The target is the bacterial 50S ribosomal protein L15.

Target sequence: MPLQRRVPKRGFHNPCRKSAAVVNLGQLEIFASGSEVTPETLKKHGLVRGKEERVKILGDGSLSKPLTVKAHGFSLKAKEKIEALGGKAELVIPHA

Starting nanobody, numbered sequentially along the chain: QVQLVESGGGSVQAGGSLRLSCAASGVTDGLISMGWFRQAPGKQREFVAAIFVDDGETYYADSVKGRFTITRDNAKNTMYLQMDSLKPEDTAVYYCNALILLSRDKLATYWGQGTQVTVSS

Modelled complex:
């Protein structure tokens, strides 16, 4: 019954666990200032693979422009940098 | 309460320099960054520069890189924007801001009143 116990009390690994793609903030420099960045636009630009269902943004790298970033997770550092540049970090639900 | 007061704006000929200041008061803990934004008439407000408190890392908009320098005096809680090689397109109201971490995941942004910079040919 591993699916009902998604926390890994099952040390037997997580065979049905959905993977999360990691995108560092510096990879977002390809987007135009003021654009909206979503899991869908990340897939179209090849920053995440098409089969990955979740996207988490990490704070590594440099960004020079405000972006509205929609993702399933953000590190605190990513959120700080996005907002310091005038952007917005928005959580989205996994099936969206 | 957090208050930000800009100063140093004014009029200058193209090629000239100005130095903006932003004094922050009412900040006790959680200051993450301070920065500058600008807004010209009829245009959207745009990012100019930011400096992070913990490591001093700086960020600049491409349009000002190499001409503007952001610095911070930790002892006075004051941030500066040195603006060199000014151009008419730098004409705008310049706003200081501060990003503050209020709790584990809650960030708040505070703004100053703005100071006018006018660069004439």
């Amino acid at each position: 019954m591993p699916l009902q116990r998604r926390v890994p009390k099952r040390g037997f690994h997580n065979p049905c666990r959905k993977s999360a793609a990691v995108v560092n903030l510096g990879q977002l420099e390809i987007f135009a200032s003021g654009s909206e960045v979503t899991p869908e636009t990340l897939k179209k630009h090849g920053l995440v693979r098409g089969k990955e269902e979740r996207v988490k943004i990490l704070g590594d790298g440099s960004l020079s422009k405000p972006l509205t970033v929609k993702a399933h997770g953000f590190s605190l550092k990513a959120k700080e940098k996005i907002e310091a540049l005038g952007g917005k970090a928005e959580l989205v639900i996994p099936h969206a | 309460q957090v208050q930000l007061v800009e100063s140093g704006g004014g009029s200058v000929q193209a090629g000239g320099s100005l130095r903006l200041s932003c004094a922050a008061s009412g900040v006790t803990d959680g200051l993450i960054s301070m920065g500058w934004f600008r807004q010209a008439p009829g245009k959207q407000r745009e990012f100019v520069a930011a400096i992070f408190v913990d490591d001093g890392e700086t960020y600049y908009a491409d349009s000002v890189k190499g001409r503007f320098t952001i610095t911070r005096d930790n002892a006075k809680n004051t941030m500066y924007l040195q603006m060199d090689s000014l151009k008419p397109e730098d004409t705008a109201v310049y706003y200081c801001n501060a990003l503050i971490l209020l709790s584990r995941d809650k960030l708040a942004t505070y703004w100053g009143q703005g100071t006018q910079v006018t660069v004439s040919s």

All structures and binding outcomes here come from computer models, not from measurements.

Problem: The first trial changes S to L at position 33, in the binder's CDR1, where the serine only grazes target A84. Is the variant predicted to hold the target more tightly than the starting design, which serves as the baseline?

Solution: Seemingly not; its predicted grip loosens greatly, and the baseline stands. The variant cannot be placed reliably on the target, so no contacts explain the loss. Leucine may simply be too large here.

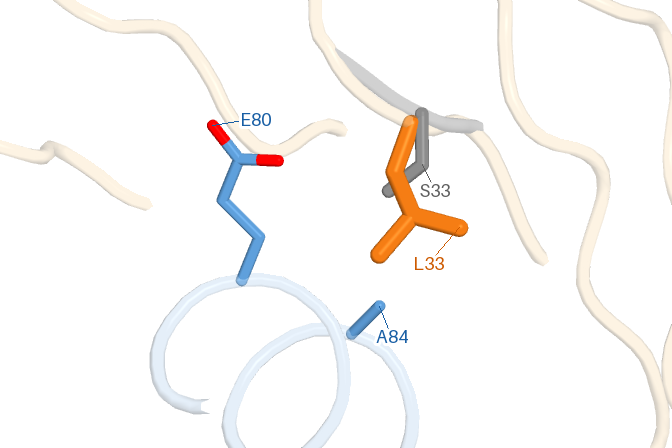
S to L at position 33, overlaid on the baseline pose, with the old side chain gray, the new one orange and target E80 and A84 blue. Here and below, any dashes link polar atoms that lie close in one sampled model; the text follows the consensus of the predictions, so the two can differ.

Problem: Binder Y59, in CDR2, hydrogen bonds to target K81 and rests against K81 and L85. Suppose Y became D at position 59. Would that be an upgrade for binding?

Solution: No, a large predicted downgrade, so tyrosine stays. No dependable binding pose emerges. Aspartate could in principle pair with lysine, but a short, charged side chain probably suits the nonpolar surface around L85 poorly.

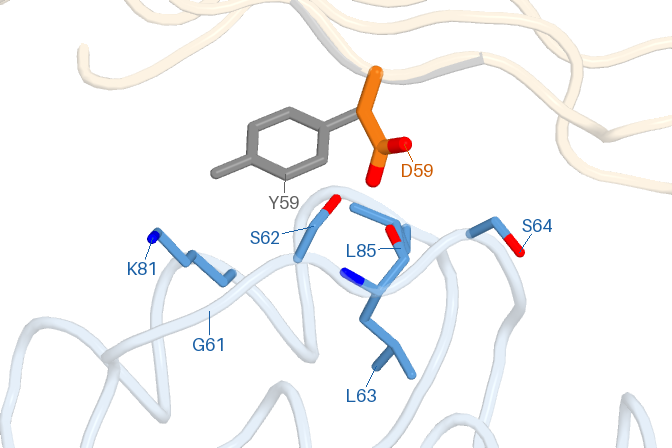
Y to D at position 59, overlaid on the baseline pose, near target S62, K81 and L85.

Problem: Assume A to P at position 50 were introduced, replacing a CDR2 alanine that just brushes target A84. Is binding predicted to drop?

Solution: Yes, it is predicted to drop steeply, and the mutation is discarded. The modelled complex is too uncertain to interpret. Proline restricts the backbone and lacks an amide hydrogen, so it may distort the strand leading into the loop.

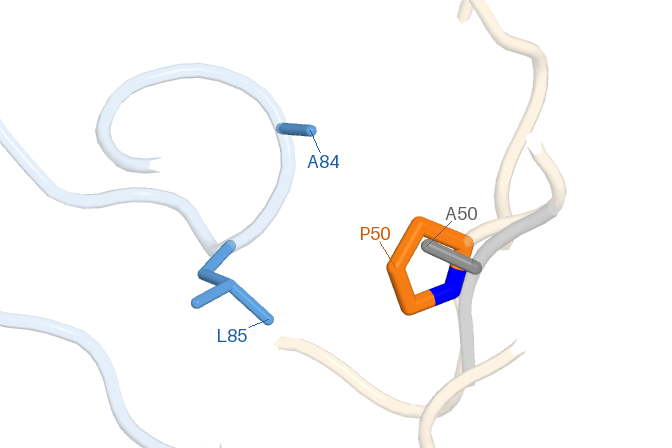
A to P at position 50, beside target A84 and L85.

Problem: Binder L99, in CDR3, lies against target E80, E83 and A84. How does L to Y at position 99 fare compared with the baseline?

Solution: It is predicted to fare far worse, and leucine is kept. The variant finds no convincing position on the target. Possibly the larger, rigid ring does not fit where leucine meets the helix.

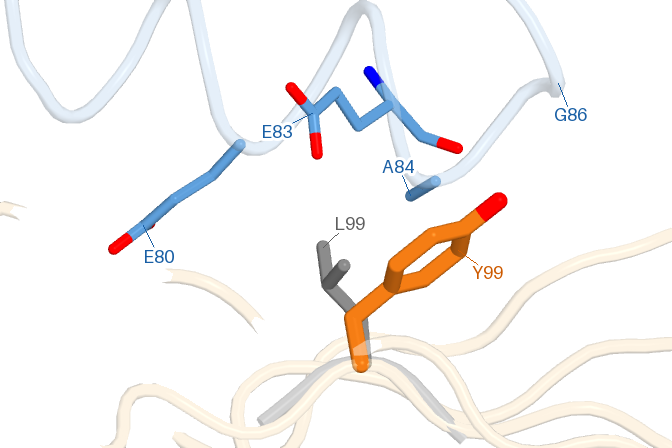
L to Y at position 99, overlaid on the baseline pose, with target E80, E83, A84 and G86.

Problem: Binder T109, in CDR3, has no consistent contact with the target. Does T to H at position 109 give a tighter hold?

Solution: Seemingly yes; predicted binding improves, and H109 joins the baseline. The histidine hydrogen bonds to both the backbone and the side chain of target E83. Its greater reach likely lets an idle position take part in the interface.

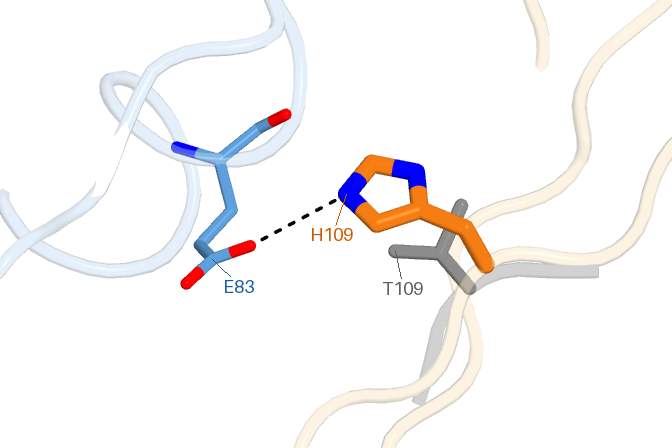
T to H at position 109, beside target E83.

Problem: Suppose R became Y at position 104, where the CDR3 arginine only skims target L76. Would that upgrade binding?

Solution: No, the prediction is more of a wash, and R104 stays. The tyrosine makes no lasting target contact. Elsewhere, binder F47 meets target S64 and binder D105 forms a salt bridge with target K79, without a clear net benefit. Position 104 seems to contribute little.

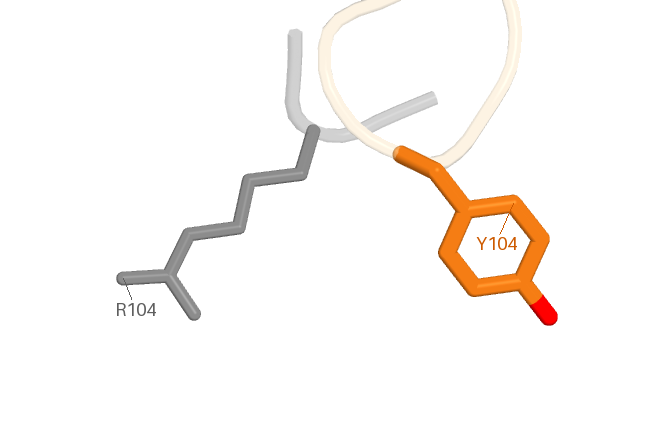
R to Y at position 104, with no target residue near enough to draw.

Problem: Binder I32, in CDR1, leans on target E80. Assume I to L at position 32 were introduced. Is binding predicted to fall?

Solution: Yes, it is predicted to fall, so isoleucine remains. Leucine still touches E80, but binder L107 loses its contact with that glutamate, and binder D54 now sits near it, bringing two negative charges together. The different branching may shift the surrounding fit.

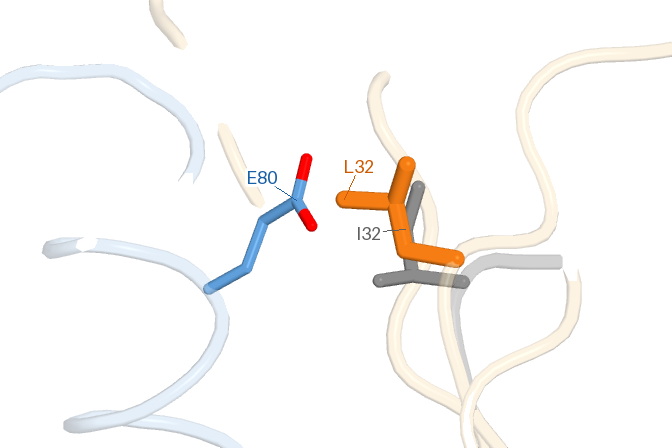
I to L at position 32, beside target E80.

Problem: Binder D105, in CDR3, makes a backbone hydrogen bond with target K79. How does D to Y at position 105 compare with the baseline?

Solution: It is predicted to fare about equally and is not adopted. The hydrogen bond goes, and tyrosine hardly reaches K79. That suggests neither this bond nor the negative charge is essential.

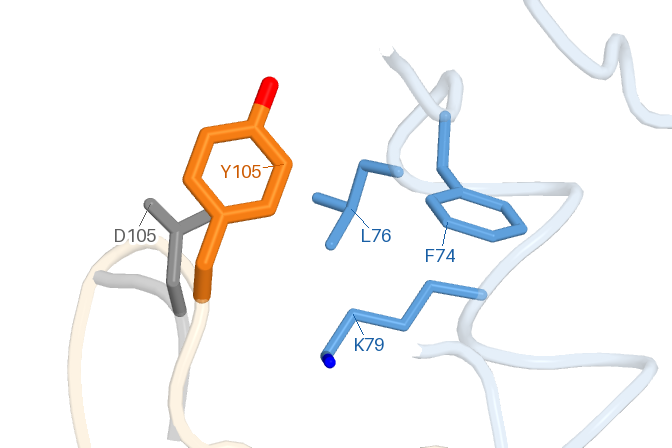
D to Y at position 105, with target F74, L76 and K79.

Problem: This trial changes I to N at position 32, replacing the CDR1 side chain that rests on target E80. Does the variant hold on more tightly?

Solution: Seemingly not; its modelled grip is far looser, and the baseline is unchanged. Asparagine stays against E80 and even hydrogen bonds to it, while binder D105 loses its backbone bond to target K79. Since leucine also fell short, the position probably favors both the shape and the nonpolar character of isoleucine. A new hydrogen bond need not repay the cost of taking polar groups out of water.

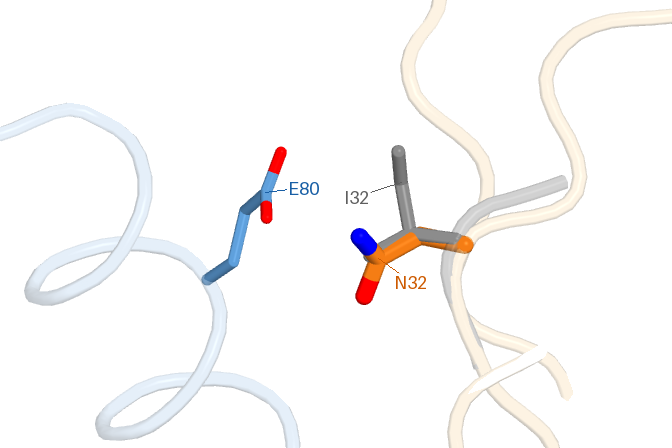
I to N at position 32, beside target E80.

Problem: Binder D54, in CDR2, forms a salt bridge with target K77. Suppose D became E at position 54. Would that be an upgrade?

Solution: No, predicted binding is much the same, and aspartate is retained. Glutamate keeps the charge but makes only glancing contact with K77. This particular salt bridge appears to be worth little, as is common for charge pairs exposed to water.

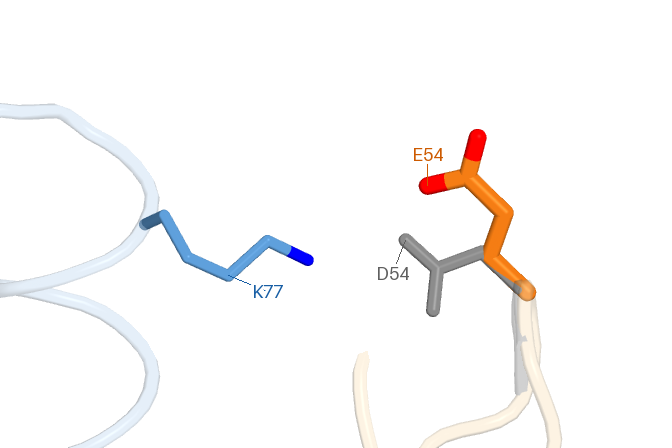
D to E at position 54, beside target K77.

Problem: Assume Y to H at position 59 were introduced, replacing the CDR2 tyrosine that touches target K81 and L85 and hydrogen bonds to K81. Is binding predicted to drop?

Solution: No, it is predicted to stay level, and the baseline keeps Y59. Histidine gives up the K81 hydrogen bond but still lies against K81 and L85. It also touches target S62 and bonds to the backbone of target L63, while binder F47 reaches target S64. The preserved packing may explain why histidine is tolerated where aspartate is not.

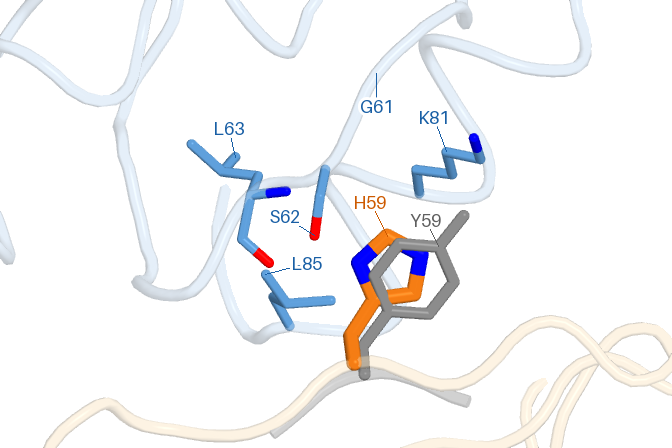
Y to H at position 59, with target S62, L63, K81 and L85.

Problem: Binder L107, in CDR3, sits against target K79, E80 and E83. How does L to R at position 107 fare relative to the baseline?

Solution: It is predicted to fare better, and R107 is carried forward with H109. Arginine still lies along K79 and E83 and adds a salt bridge to E83. That pairing seems to outweigh several costs. R107 is near the positive K79, binder D54 is near the negative E80, and binder L99 no longer touches E80. Binder D105 also loses its backbone bond to K79, and H109 its bond to the E83 side chain.

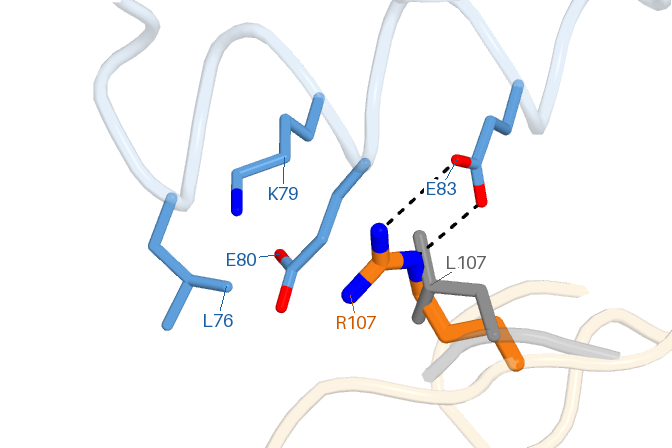
L to R at position 107, with target L76, K79, E80 and E83.

Problem: Binder E57, in CDR2, makes a salt bridge with target K81. Does E to W at position 57 tighten the hold on the target?

Solution: Seemingly not; the computed grip weakens sharply, and glutamate stays. Tryptophan finds no stable contact, so the likely cause is that the link to K81 is lost with nothing to replace it.

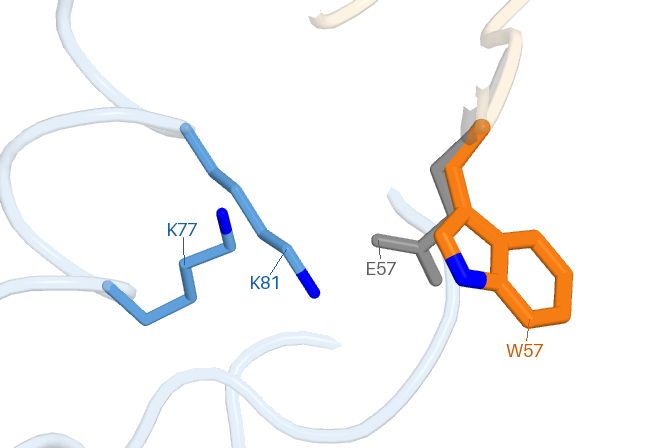
E to W at position 57, with target K77 and K81.

Problem: Binder R107 lies along target K79 and E83, near the like charge of the first and salt-bridged to the second. Suppose R became P at position 107. Would binding be upgraded?

Solution: No, a major downgrade is predicted, and arginine remains. Proline touches only K79. Binder F47 also leaves target S64, and binder D54 is no longer close to target E80. Losing the hold on E83 probably matters, and proline may also bend CDR3 unfavorably.

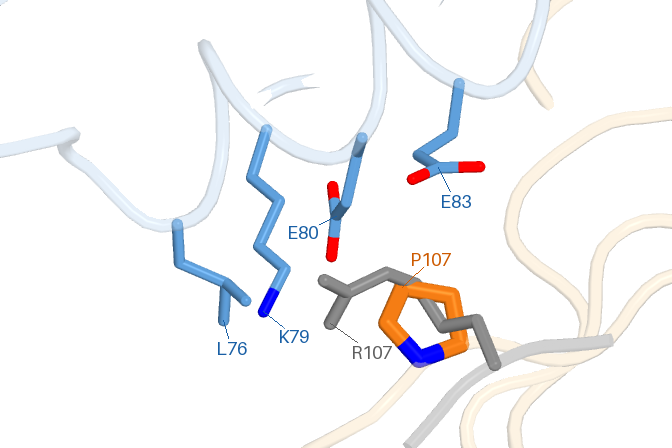
R to P at position 107, with target L76, K79, E80 and E83.

Problem: In the current baseline, binder Y59 contacts target S62, K81 and L85 and hydrogen bonds to K81. Assume Y to L at position 59 were introduced. Is binding predicted to drop?

Solution: No, it is predicted to rise, and L59 enters the baseline. Leucine keeps the packing against K81 and L85, although the hydrogen bond, the S62 contact and the contact of binder F47 with target S64 all disappear. Taken with the aspartate and histidine trials, this suggests that a nonpolar fit against L85 and the hydrocarbon stem of K81 matters more than hydrogen bonding.

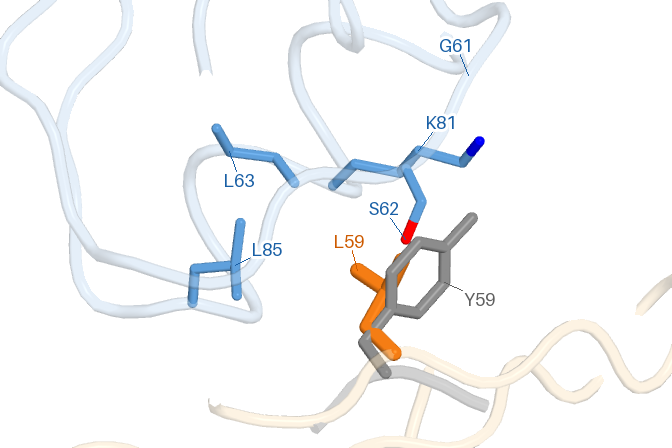
Y to L at position 59, with target S62, K81 and L85.

Problem: Binder F52, in CDR2, covers target E80, K81 and A84. Briefly, how does F to T at position 52 fare against the baseline?

Solution: It is predicted to fare worse, so phenylalanine is kept. Threonine merely brushes target K77. Binder E57 gains a salt bridge with K77, but binder L99 loses contact with A84, and binder D105 loses a salt bridge it makes with target K79 in this baseline. Threonine is probably too small to replace the ring across the helix.

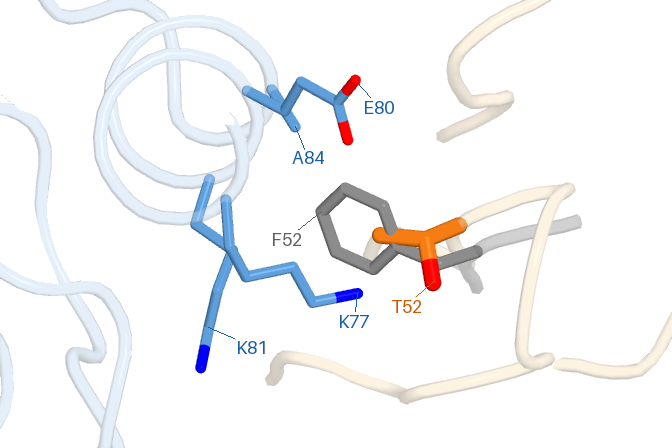
F to T at position 52, with target K77, E80, K81 and A84.

Problem: This trial changes E to F at position 57, replacing the CDR2 glutamate that pairs with target K81. Does the variant hold on more tightly?

Solution: Seemingly not; its predicted grip stays similar, and E57 is retained. Phenylalanine rests against K81, which may make up for the lost salt bridge in a way that tryptophan does not.

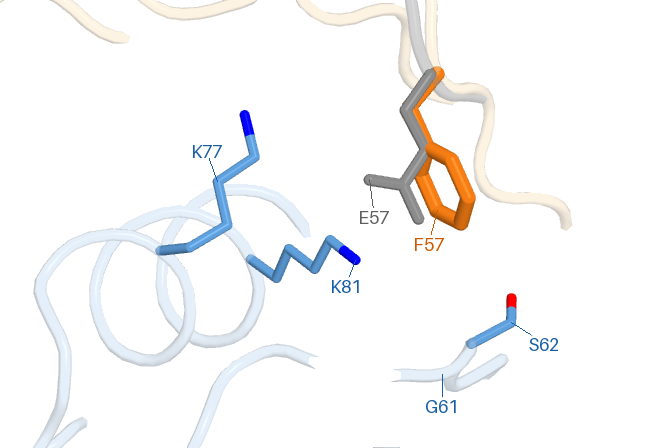
E to F at position 57, with target G61, S62, K77 and K81.

The best design overall combines T to H at position 109, L to R at position 107 and Y to L at position 59. It is predicted to bind far better than the starting design, and its interface is modelled with confidence.

Final sequence: QVQLVESGGGSVQAGGSLRLSCAASGVTDGLISMGWFRQAPGKQREFVAAIFVDDGETLYADSVKGRFTITRDNAKNTMYLQMDSLKPEDTAVYYCNALILLSRDKRAHYWGQGTQVTVSS

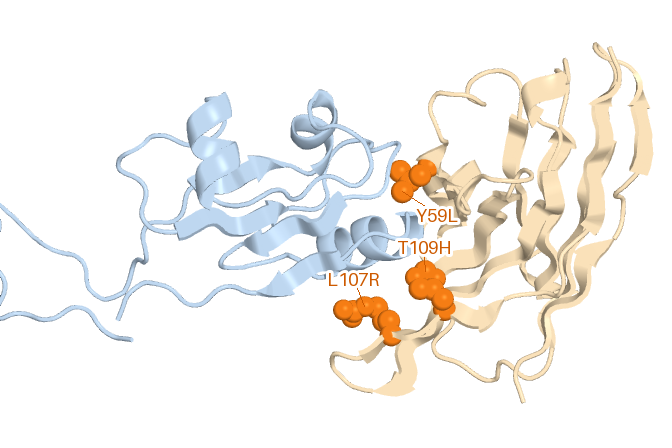
The whole final complex, with the target pale blue, the binder pale orange and the side chains that differ from the start as orange spheres.

The predictions favor a binder that covers the target helix from K77 to L85 with well-fitted nonpolar side chains. Binder I32 rests on target E80, the ring of binder F52 spans E80, K81 and A84, and binder L99 meets E83 and A84. Leucine is the best of the residues tried at position 59, against target K81 and L85, and the binder's framework residues F37 and F47 also lie on L85.

Around this packing, the predictions favor polar partners for target E83: arginine at binder position 107 for its charge, and histidine at 109 for its backbone. Position 57 appears to need contact with target K81, through either a salt bridge or packing. Binder D54 and D55 pair with target K77, and binder D105 with target K79, though the mutations tried at 54 and 105 change little.

The models disfavor proline at 50 or 107, extra bulk as in L33, Y99 or W57, aspartate at 59, a small side chain such as threonine at 52, and leucine or asparagine in place of I32. An added hydrogen bond does not by itself promise better predicted binding; the side chain also has to fit.